Shaping a nanobody against a bacterial response regulator

The target is a response regulator from Acetobacteraceae: MDNRVLAGRVVLVADDEPMILEILAEHCASLDMTVFEAGDGVQALRLVEARPEIEIVVTDVRMPGLDGPSLVERASSIRPDLKVIFVTGYTTYRSSVWPILRKPFDLDQLETALCRALTEAGSTQE

The starting binder is a nanobody: DVQLVESGGGLVQPGGSLRLSCAASESIFLSDIMAWYRQGPGEQRELVAVILNRGRTVYADSVKGRFTISRDNAKNMVYLLMSNLRPEDTAVYYCNRIFYEPWGQGTQVTVSS

Computed backbone of the complex, before any changes:
């Protein structure tokens, strides 16, 4: 996979654990991506609405208030072309539409998932 | 093969200082994010401090301003300088790369008068 496809691409990272959010955001920034951060699903949805340049959302499944699946459902209604990757800890959450990275995962796996999602238009299946 | 060796723990009085060291095998230490965790008696392991490969650091609120994480990439070493220690800092301290499951033995820090 050509990692140059990530440079300049725009990602929103949503996670309610501040240290995890910063780690994920810093990793995406190290790939030369433009990174937006949200500490909860409501903030994330506001950013999707306000920032049409966001191409992909990397979101935790469990967040207080508006959780990841609810965020994605609303965001996809507004932006049907928006790409999604779920990142989840100990949940058994399943999605037939969006990729899921289950913690613990290697940060290289996140890079691979980002590349796949952003270069394979219309392919969101496992 | 993969090894994490923590050291530098001990018994210290409240207000005291300790410097923990972590030797990691080259396969762990690479350009990845390194961290210190701790596990107090009867508690779950918690993330304490993180250092990114370019030196930026992130801390848990409970230790911010008192603990300093650093790394020496040439020696594959990570350090945790702990100052102004409190009894609630008593724990086994572990280093690891972030999101990595194999753990070392850890090093015990005990803060009591």
């Amino acid at each position: 996979m050509d990692n140059r496809v990530l440079a300049g691409r725009v990602v929103l990272v949503a996670d309610d654990e501040p240290m995890i959010l910063e780690i994920l955001a810093e990793h995406c920034a190290s790939l030369d991506m433009t990174v937006f951060e949200a500490g909860d699903g409501v903030q994330a949805l506001r950013l999707v609405e306000a920032r049409p340049e966001i191409e992909i959302v990397v979101t935790d499944v469990r967040m207080p208030g508006l959780d990841g699946p609810s965020l994605v459902e609303r965001a996809s209604s507004i932006r049907p072309d928006l790409k999604v990757i779920f990142v989840t800890g100990y949940t058994t959450y399943r999605s037939s539409v969006w990729p899921i990275l289950r913690k613990p995962f290697d940060l290289d796996q996140l890079e691979t998932a980002l590349c796949r999602a952003l270069t394979e238009a219309g392919s969101t299946q496992e | 093969d993969v090894q994490l060796v923590e050291s530098g723990g001990g018994l210290v009085q409240p207000g005291g200082s300790l410097r923990l060291s972590c030797a990691a095998s080259e396969s762990i230490f690479l350009s990845d994010i390194m961290a210190w965790y701790r596990q107090g008696p009867g508690e779950q392991r918690e993330l304490v401090a993180v250092i990114l490969n370019r030196g930026r650091t992130v801390y848990a609120d409970s230790v911010k301003g008192r603990f300093t994480i650093s790394r020496d990439n040439a020696k594959n070493m990570v350090y945790l300088l702990m100052s102004n220690l409190r009894p609630e800092d008593t724990a086994v301290y572990y280093c690891n790369r972030i999101f990595y499951e194999p753990w070392g033995q850890g090093t015990q820090v005990t803060v009591s008068s």

The target site combines a helical stretch from Met19 to Leu31 with a loop from Lys103 to Asp106, which leads into Leu107 and Asp108. It mixes hydrophobic side chains with acidic ones. Numbering runs sequentially along each chain, without an antibody scheme, and CDR1 to CDR3 are the nanobody's binding loops.

All structures and binding effects here are computed, and none has been measured. Each candidate is built on the working design, meaning the best one so far, and compared with it.

Problem: What does V50F/R97Q do to the starting binder?

Solution: The modelled interface deteriorates, so the starting design stays. Binder Val50 rests against target Met19 and Ile23, while binder Arg97 forms a salt bridge with target Asp106. The candidate cannot be placed reliably, so crowding by phenylalanine and the loss of charge are only possible explanations.

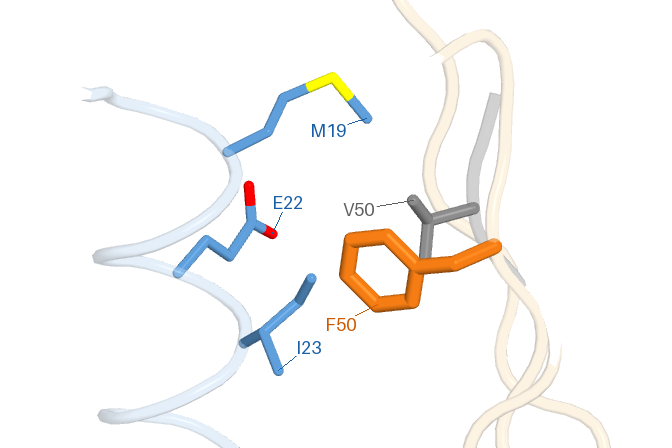
V50F near target Met19, Glu22 and Ile23, with the old side chain gray, the new one orange and target residues blue. Only one of the repeated predictions is pictured each time, with dashes for its possible hydrogen bonds; some don't hold up in repeat predictions, and the text doesn't count them.

Problem: How does R56K/Y100L fare?

Solution: It is predicted to bind more tightly and becomes the working design. In CDR2, Lys56 keeps arginine's salt bridges to target Glu22 and Glu26. In CDR3, Leu100 meets target Pro104 and Phe105, where tyrosine had no consistent contact. That packing may outweigh losses elsewhere, including binder Arg97's salt bridge, though neither replacement is tested alone.

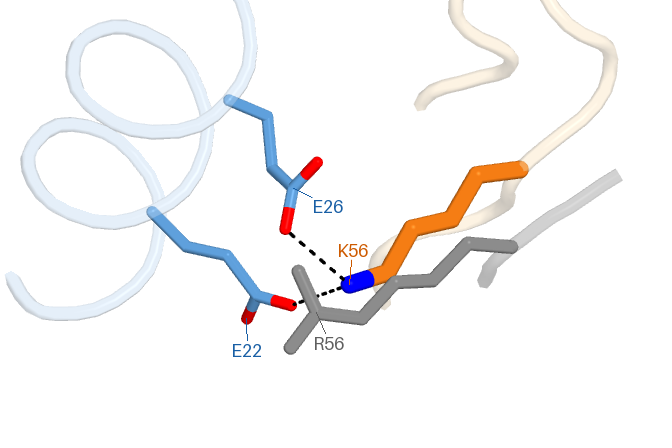
R56K beside target Glu22 and Glu26.

Problem: What follows from Y59I/L100F?

Solution: Predicted binding weakens, and the pair is dropped. Binder Tyr59 only grazes target Met19, whereas binder Leu100 lies against the target loop. A rigid ring might fit that loop poorly, but there is no dependable pose to show it.

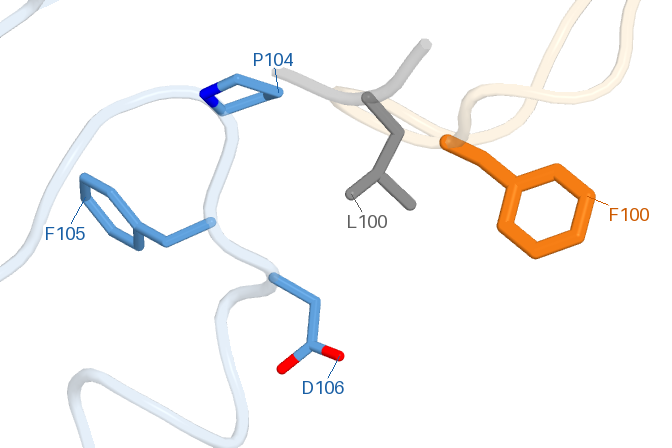
L100F beside target Pro104, Phe105 and Asp106.

Problem: What about R54E/I98N?

Solution: The modelled interface deteriorates sharply, leaving the working design unchanged. Binder Arg54 lies at the edge of target Glu26 and Ser30, and binder Ile98 contacts target Leu107. The candidate's placement is uncertain, but an acid near Glu26 and a polar amide facing leucine could both be costly.

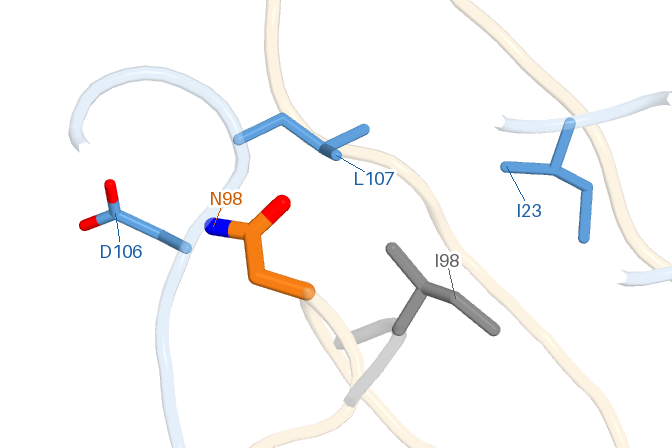
I98N laid onto the earlier design's pose, with target Ile23, Asp106 and Leu107.

Problem: What does I33N do in CDR1?

Solution: The modelled interface improves, and Asn33 is carried forward. Like isoleucine, it touches target Leu107, while binder Ile98 regains contact with target Ile23. The benefit may therefore be indirect, arising from how CDR3 settles.

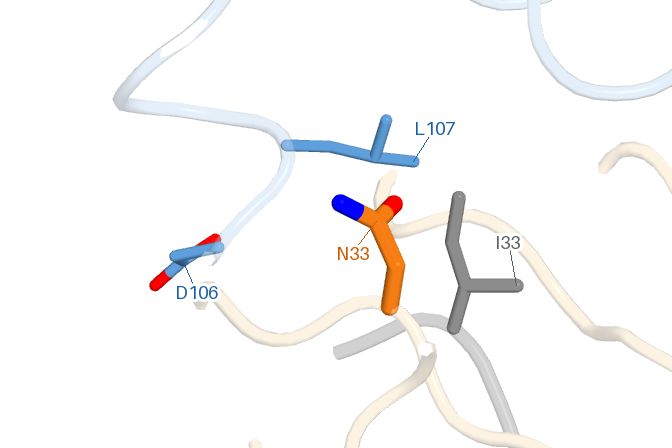
I33N near target Asp106 and Leu107.

Problem: How does L52A/Y59A compare?

Solution: This candidate is predicted to bind far more weakly and is discarded. Binder Leu52 leans on target Glu26, and binder Tyr59 brushes target Met19. Two alanines may remove too much surface or loop support, although no reliable pose emerges.

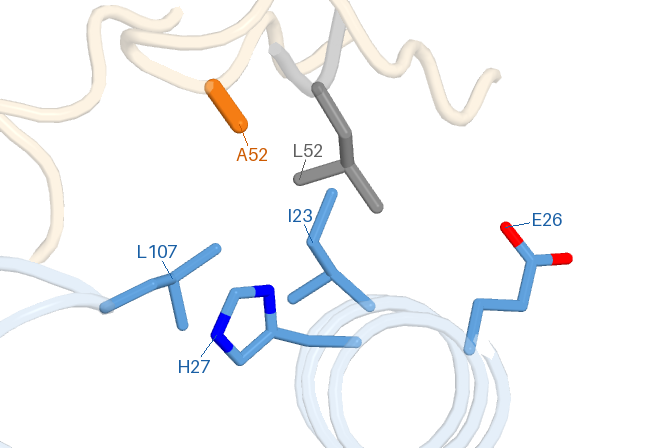
L52A with target Ile23, Glu26, His27 and Leu107.

Problem: Where does N33I/L52Y lead?

Solution: Predicted binding is much weaker, so neither replacement stays. Binder Asn33 and Leu52 contact target Leu107 and Glu26, respectively. Without a trustworthy pose for the candidate, the effect of tyrosine's bulk cannot be separated from that of restoring isoleucine.

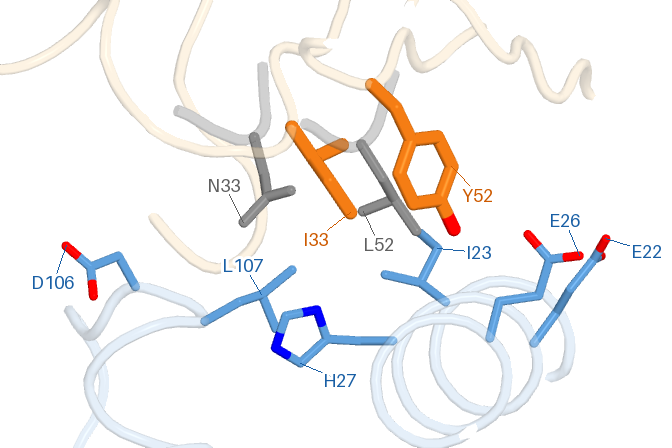
N33I/L52Y with target Glu22, Ile23, Glu26, His27, Asp106 and Leu107.

Problem: What happens with L52M?

Solution: Tighter binding is predicted, and Met52 joins the working design. It keeps leucine's contact with target Glu26 and also reaches Ile23 and His27, plausibly because its flexible, unbranched chain can follow the helix. Binder Lys56 picks up a salt bridge to target Glu22, while binder Leu100 loses touch with target Pro104.

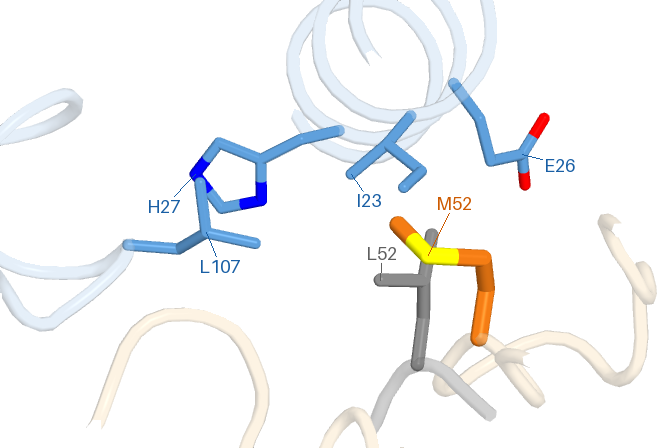
L52M with target Ile23, Glu26, His27 and Leu107.

Problem: What does N33I do by itself?

Solution: The modelled interface deteriorates greatly, so Asn33 remains. Both side chains touch target Leu107, but with isoleucine, binder Met52, Arg54 and Val58 lose their respective contacts with target His27, Ser30 and Ile23. This again suggests that position 33 influences how other binder residues sit.

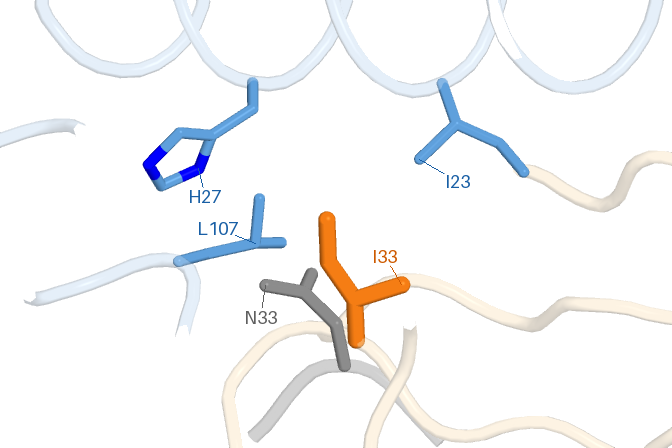
N33I near target Ile23, His27 and Leu107.

Problem: How does V58I/E101H perform?

Solution: The modelled interface improves, and both replacements are kept. Binder Ile58 covers target Met19, Glu22 and Ile23 as valine did, and binder His101 inherits the contact with target Pro104. Binder Val50 also regains target Met19. Fuller packing or one less negative charge near an acidic site could be responsible.

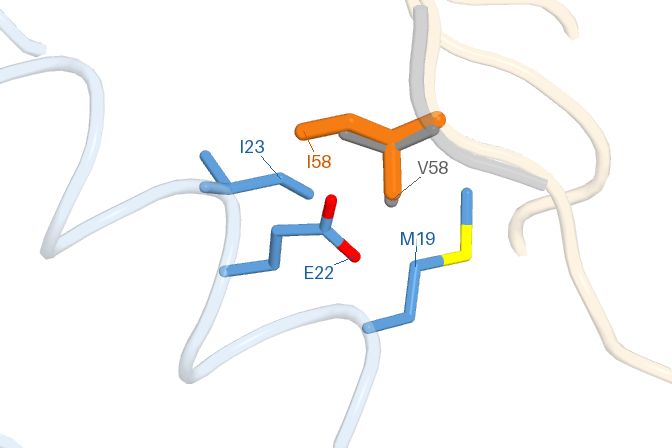
V58I beside target Met19, Glu22 and Ile23.

Problem: What is the effect of R54S/R97Y?

Solution: The candidate is predicted to bind much more weakly and is set aside. In the working design, Arg54 and Arg97 form salt bridges with target Glu26 and Asp106. Serine offers Glu26 a hydrogen bond instead, and tyrosine finds no lasting partner. Lost charge pairing is a likely cost.

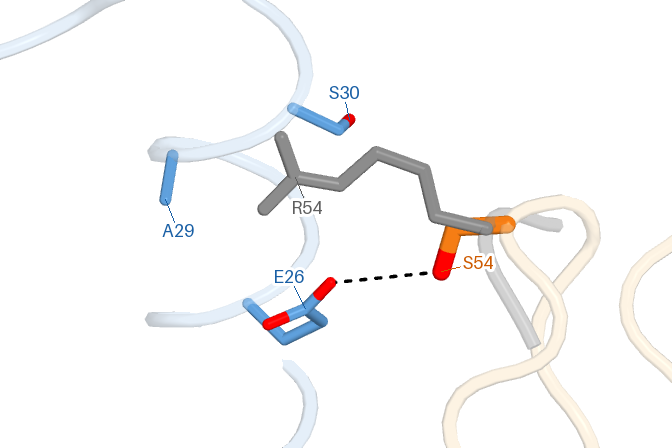
R54S near target Glu26, Ala29 and Ser30.

Problem: What comes of V50F/K56N?

Solution: The modelled interface deteriorates markedly, and both are rejected. Binder Phe50 keeps target Ile23 but trades Met19 for Leu107. Binder Asn56 hydrogen-bonds to target Glu26, giving up lysine's salt bridge to Glu22. Binder Met52 also loses target Ile23 and His27, perhaps displaced by the larger ring.

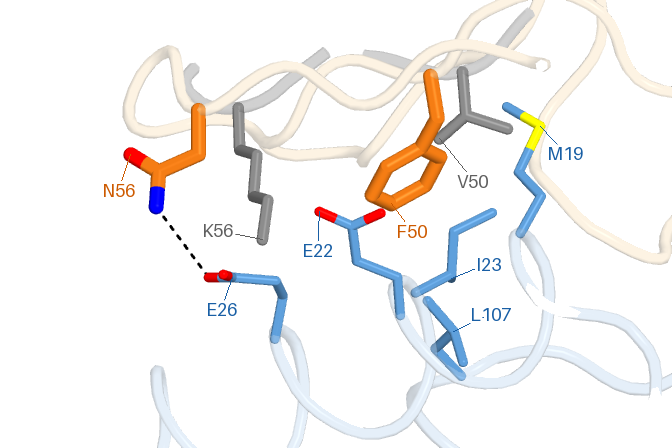
V50F/K56N with target Met19, Glu22, Ile23, Glu26 and Leu107.

Problem: How does the design respond to R54Q/F99Q?

Solution: Far weaker binding is predicted, so the working design stands. Binder Phe99 nestles among target Ile20, Ile23, Leu24, Lys103, Phe105 and Leu107, with a backbone hydrogen bond to Phe105. Glutamine there packs only against Phe105 and Asp106, while binder Gln54 loses the salt bridge to target Glu26. Both losses may contribute.

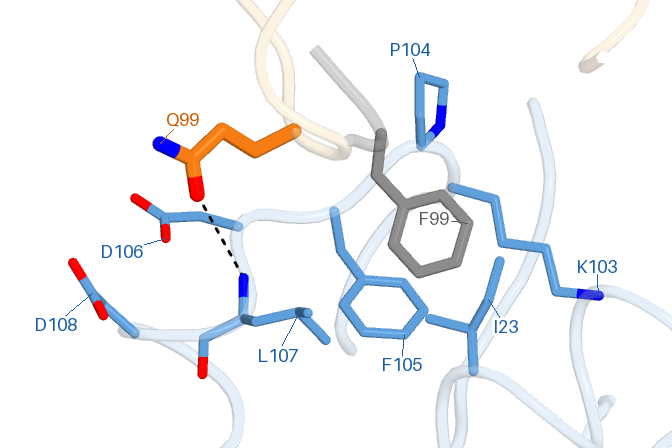
F99Q with target Ile23 and Lys103 through Asp108.

Problem: What does I58V/L100M change?

Solution: The modelled interface deteriorates substantially, and the pair is dropped. Binder Val58 keeps isoleucine's partners, while binder Met100 holds target Phe105 and shifts from Pro104 to Asp106. These local changes explain little, but binder Arg54 also loses its salt bridge and binder Phe99 loses target Leu24.

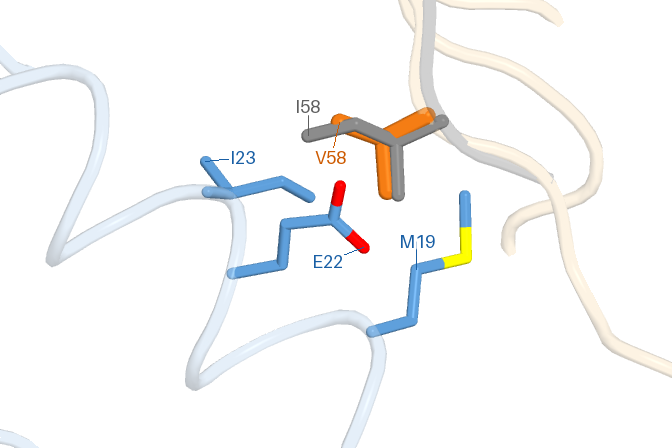
I58V beside target Met19, Glu22 and Ile23.

Problem: And M52L/H101A?

Solution: This pair is predicted to bind far more weakly and is not kept. Binder Leu52 merely skims target Ile23 and Glu26, and binder Ala101 hardly reaches target Pro104. Salt bridges from binder Arg54 and Lys56 disappear too, suggesting a looser fit overall.

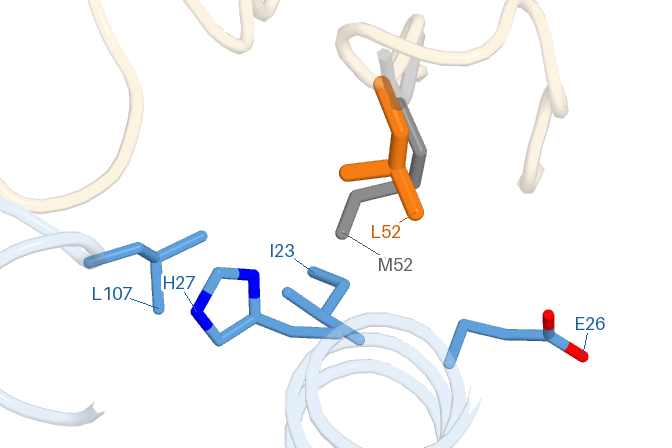
M52L with target Ile23, Glu26, His27 and Leu107.

Problem: What does adding a hydroxyl through F99Y do?

Solution: The modelled interface deteriorates severely, so Phe99 stays. Tyrosine retains only target Ile20 and Phe105 from phenylalanine's partners, and binder Arg97 loses its salt bridge. The largely hydrophobic pocket probably has little room for an added polar group.

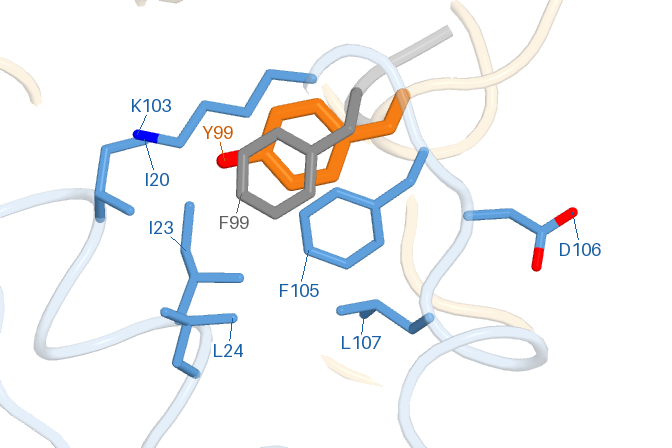
F99Y among target Ile20, Ile23, Leu24, Lys103, Phe105, Asp106 and Leu107.

Problem: How does M52L/L100G turn out?

Solution: Predicted binding falls steeply, and neither is adopted. Binder Leu52 keeps target Glu26 but misses Ile23 and His27. Binder Gly100, lacking a side chain, gives up target Pro104 and Phe105. Reduced packing on both helix and loop plausibly accounts for the result.

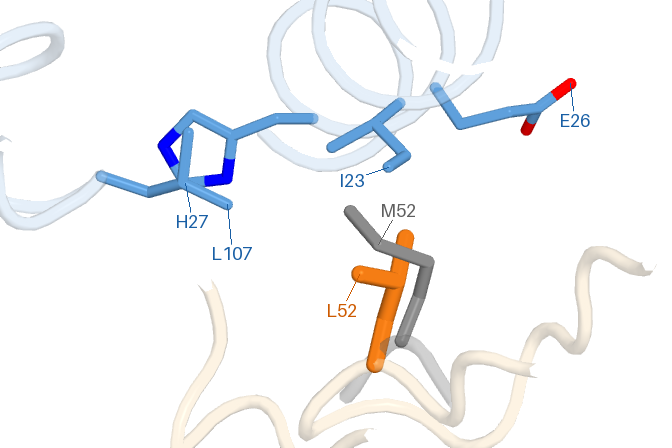
M52L near target Ile23, Glu26, His27 and Leu107.

Problem: What happens with I98Y?

Solution: The candidate is predicted to bind more weakly and is passed over. Tyrosine still touches target Ile23 and Leu107, but neighboring binder Phe99 loses target Ile20 and Ile23. The extra bulk may nudge that ring out of position.

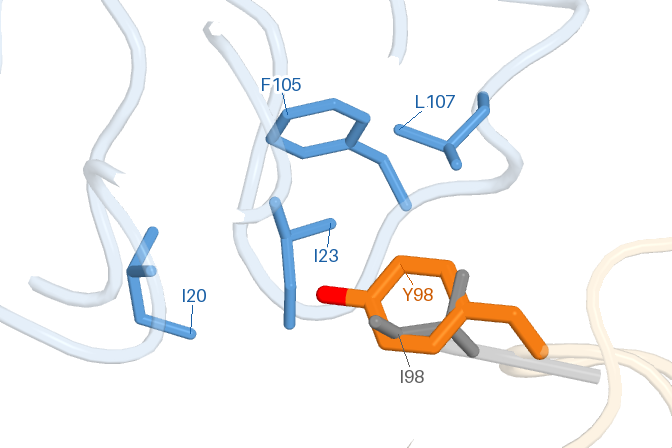
I98Y with target Ile20, Ile23, Phe105 and Leu107.

Problem: What does N53R/I98V do?

Solution: The modelled interface improves, and both enter the working design. Binder Asn53 scarcely reached target Ser30, whereas arginine forms a salt bridge with target Asp108. Binder Val98 preserves the contacts with target Ile23 and Leu107, although binder Val50 loses target Met19 and binder Phe99 loses target Leu24. The new charge pair may help, but its share is not isolated.

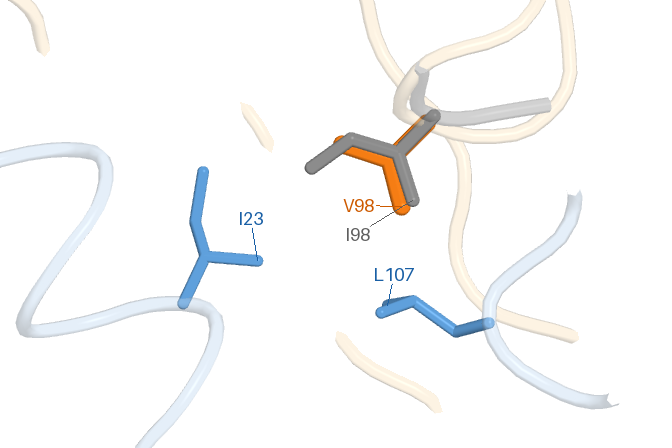
I98V beside target Ile23 and Leu107.

The best design overall carries I33N/L52M/N53R/R56K/V58I/I98V/Y100L/E101H. Its interface is modelled with confidence, and it is predicted to bind far more tightly than the start.

Its sequence is: DVQLVESGGGLVQPGGSLRLSCAASESIFLSDNMAWYRQGPGEQRELVAVIMRRGKTIYADSVKGRFTISRDNAKNMVYLLMSNLRPEDTAVYYCNRVFLHPWGQGTQVTVSS

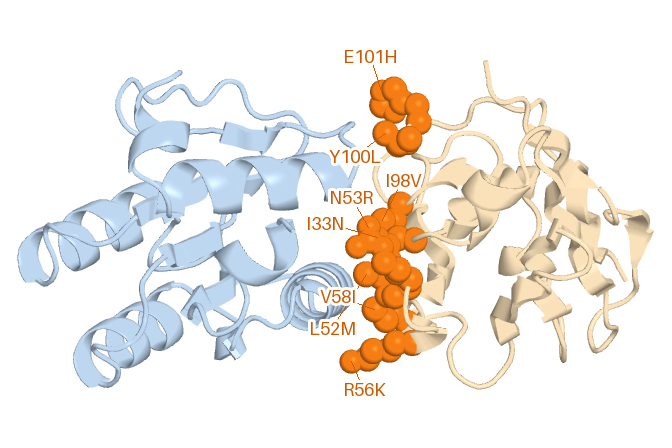
The final complex, with the target pale blue, the binder pale orange and side chains that differ from the start as orange spheres.

Against this target, the predictions favor a closely fitted hydrophobic center. Binder Phe99 fills the space between the target's helix and loop, with valine or isoleucine beside it at 98 and Leu100 on the loop. Binder Leu47, Val50, Met52 and Ile58 cover the helix. Single replacements support methionine over leucine at 52 and asparagine over isoleucine at 33.

Around that center, the models favor positive charges facing the target's acids: binder Lys56 with Glu22, Arg54 with Glu26, Arg97 with Asp106 and Arg53 with Asp108. They argue against tyrosine at binder positions 98 and 99. Less certainly, because the evidence comes from paired replacements, they also discourage phenylalanine at 50, very small side chains at 52, 100 or 101, and removing the positive charges at the rim.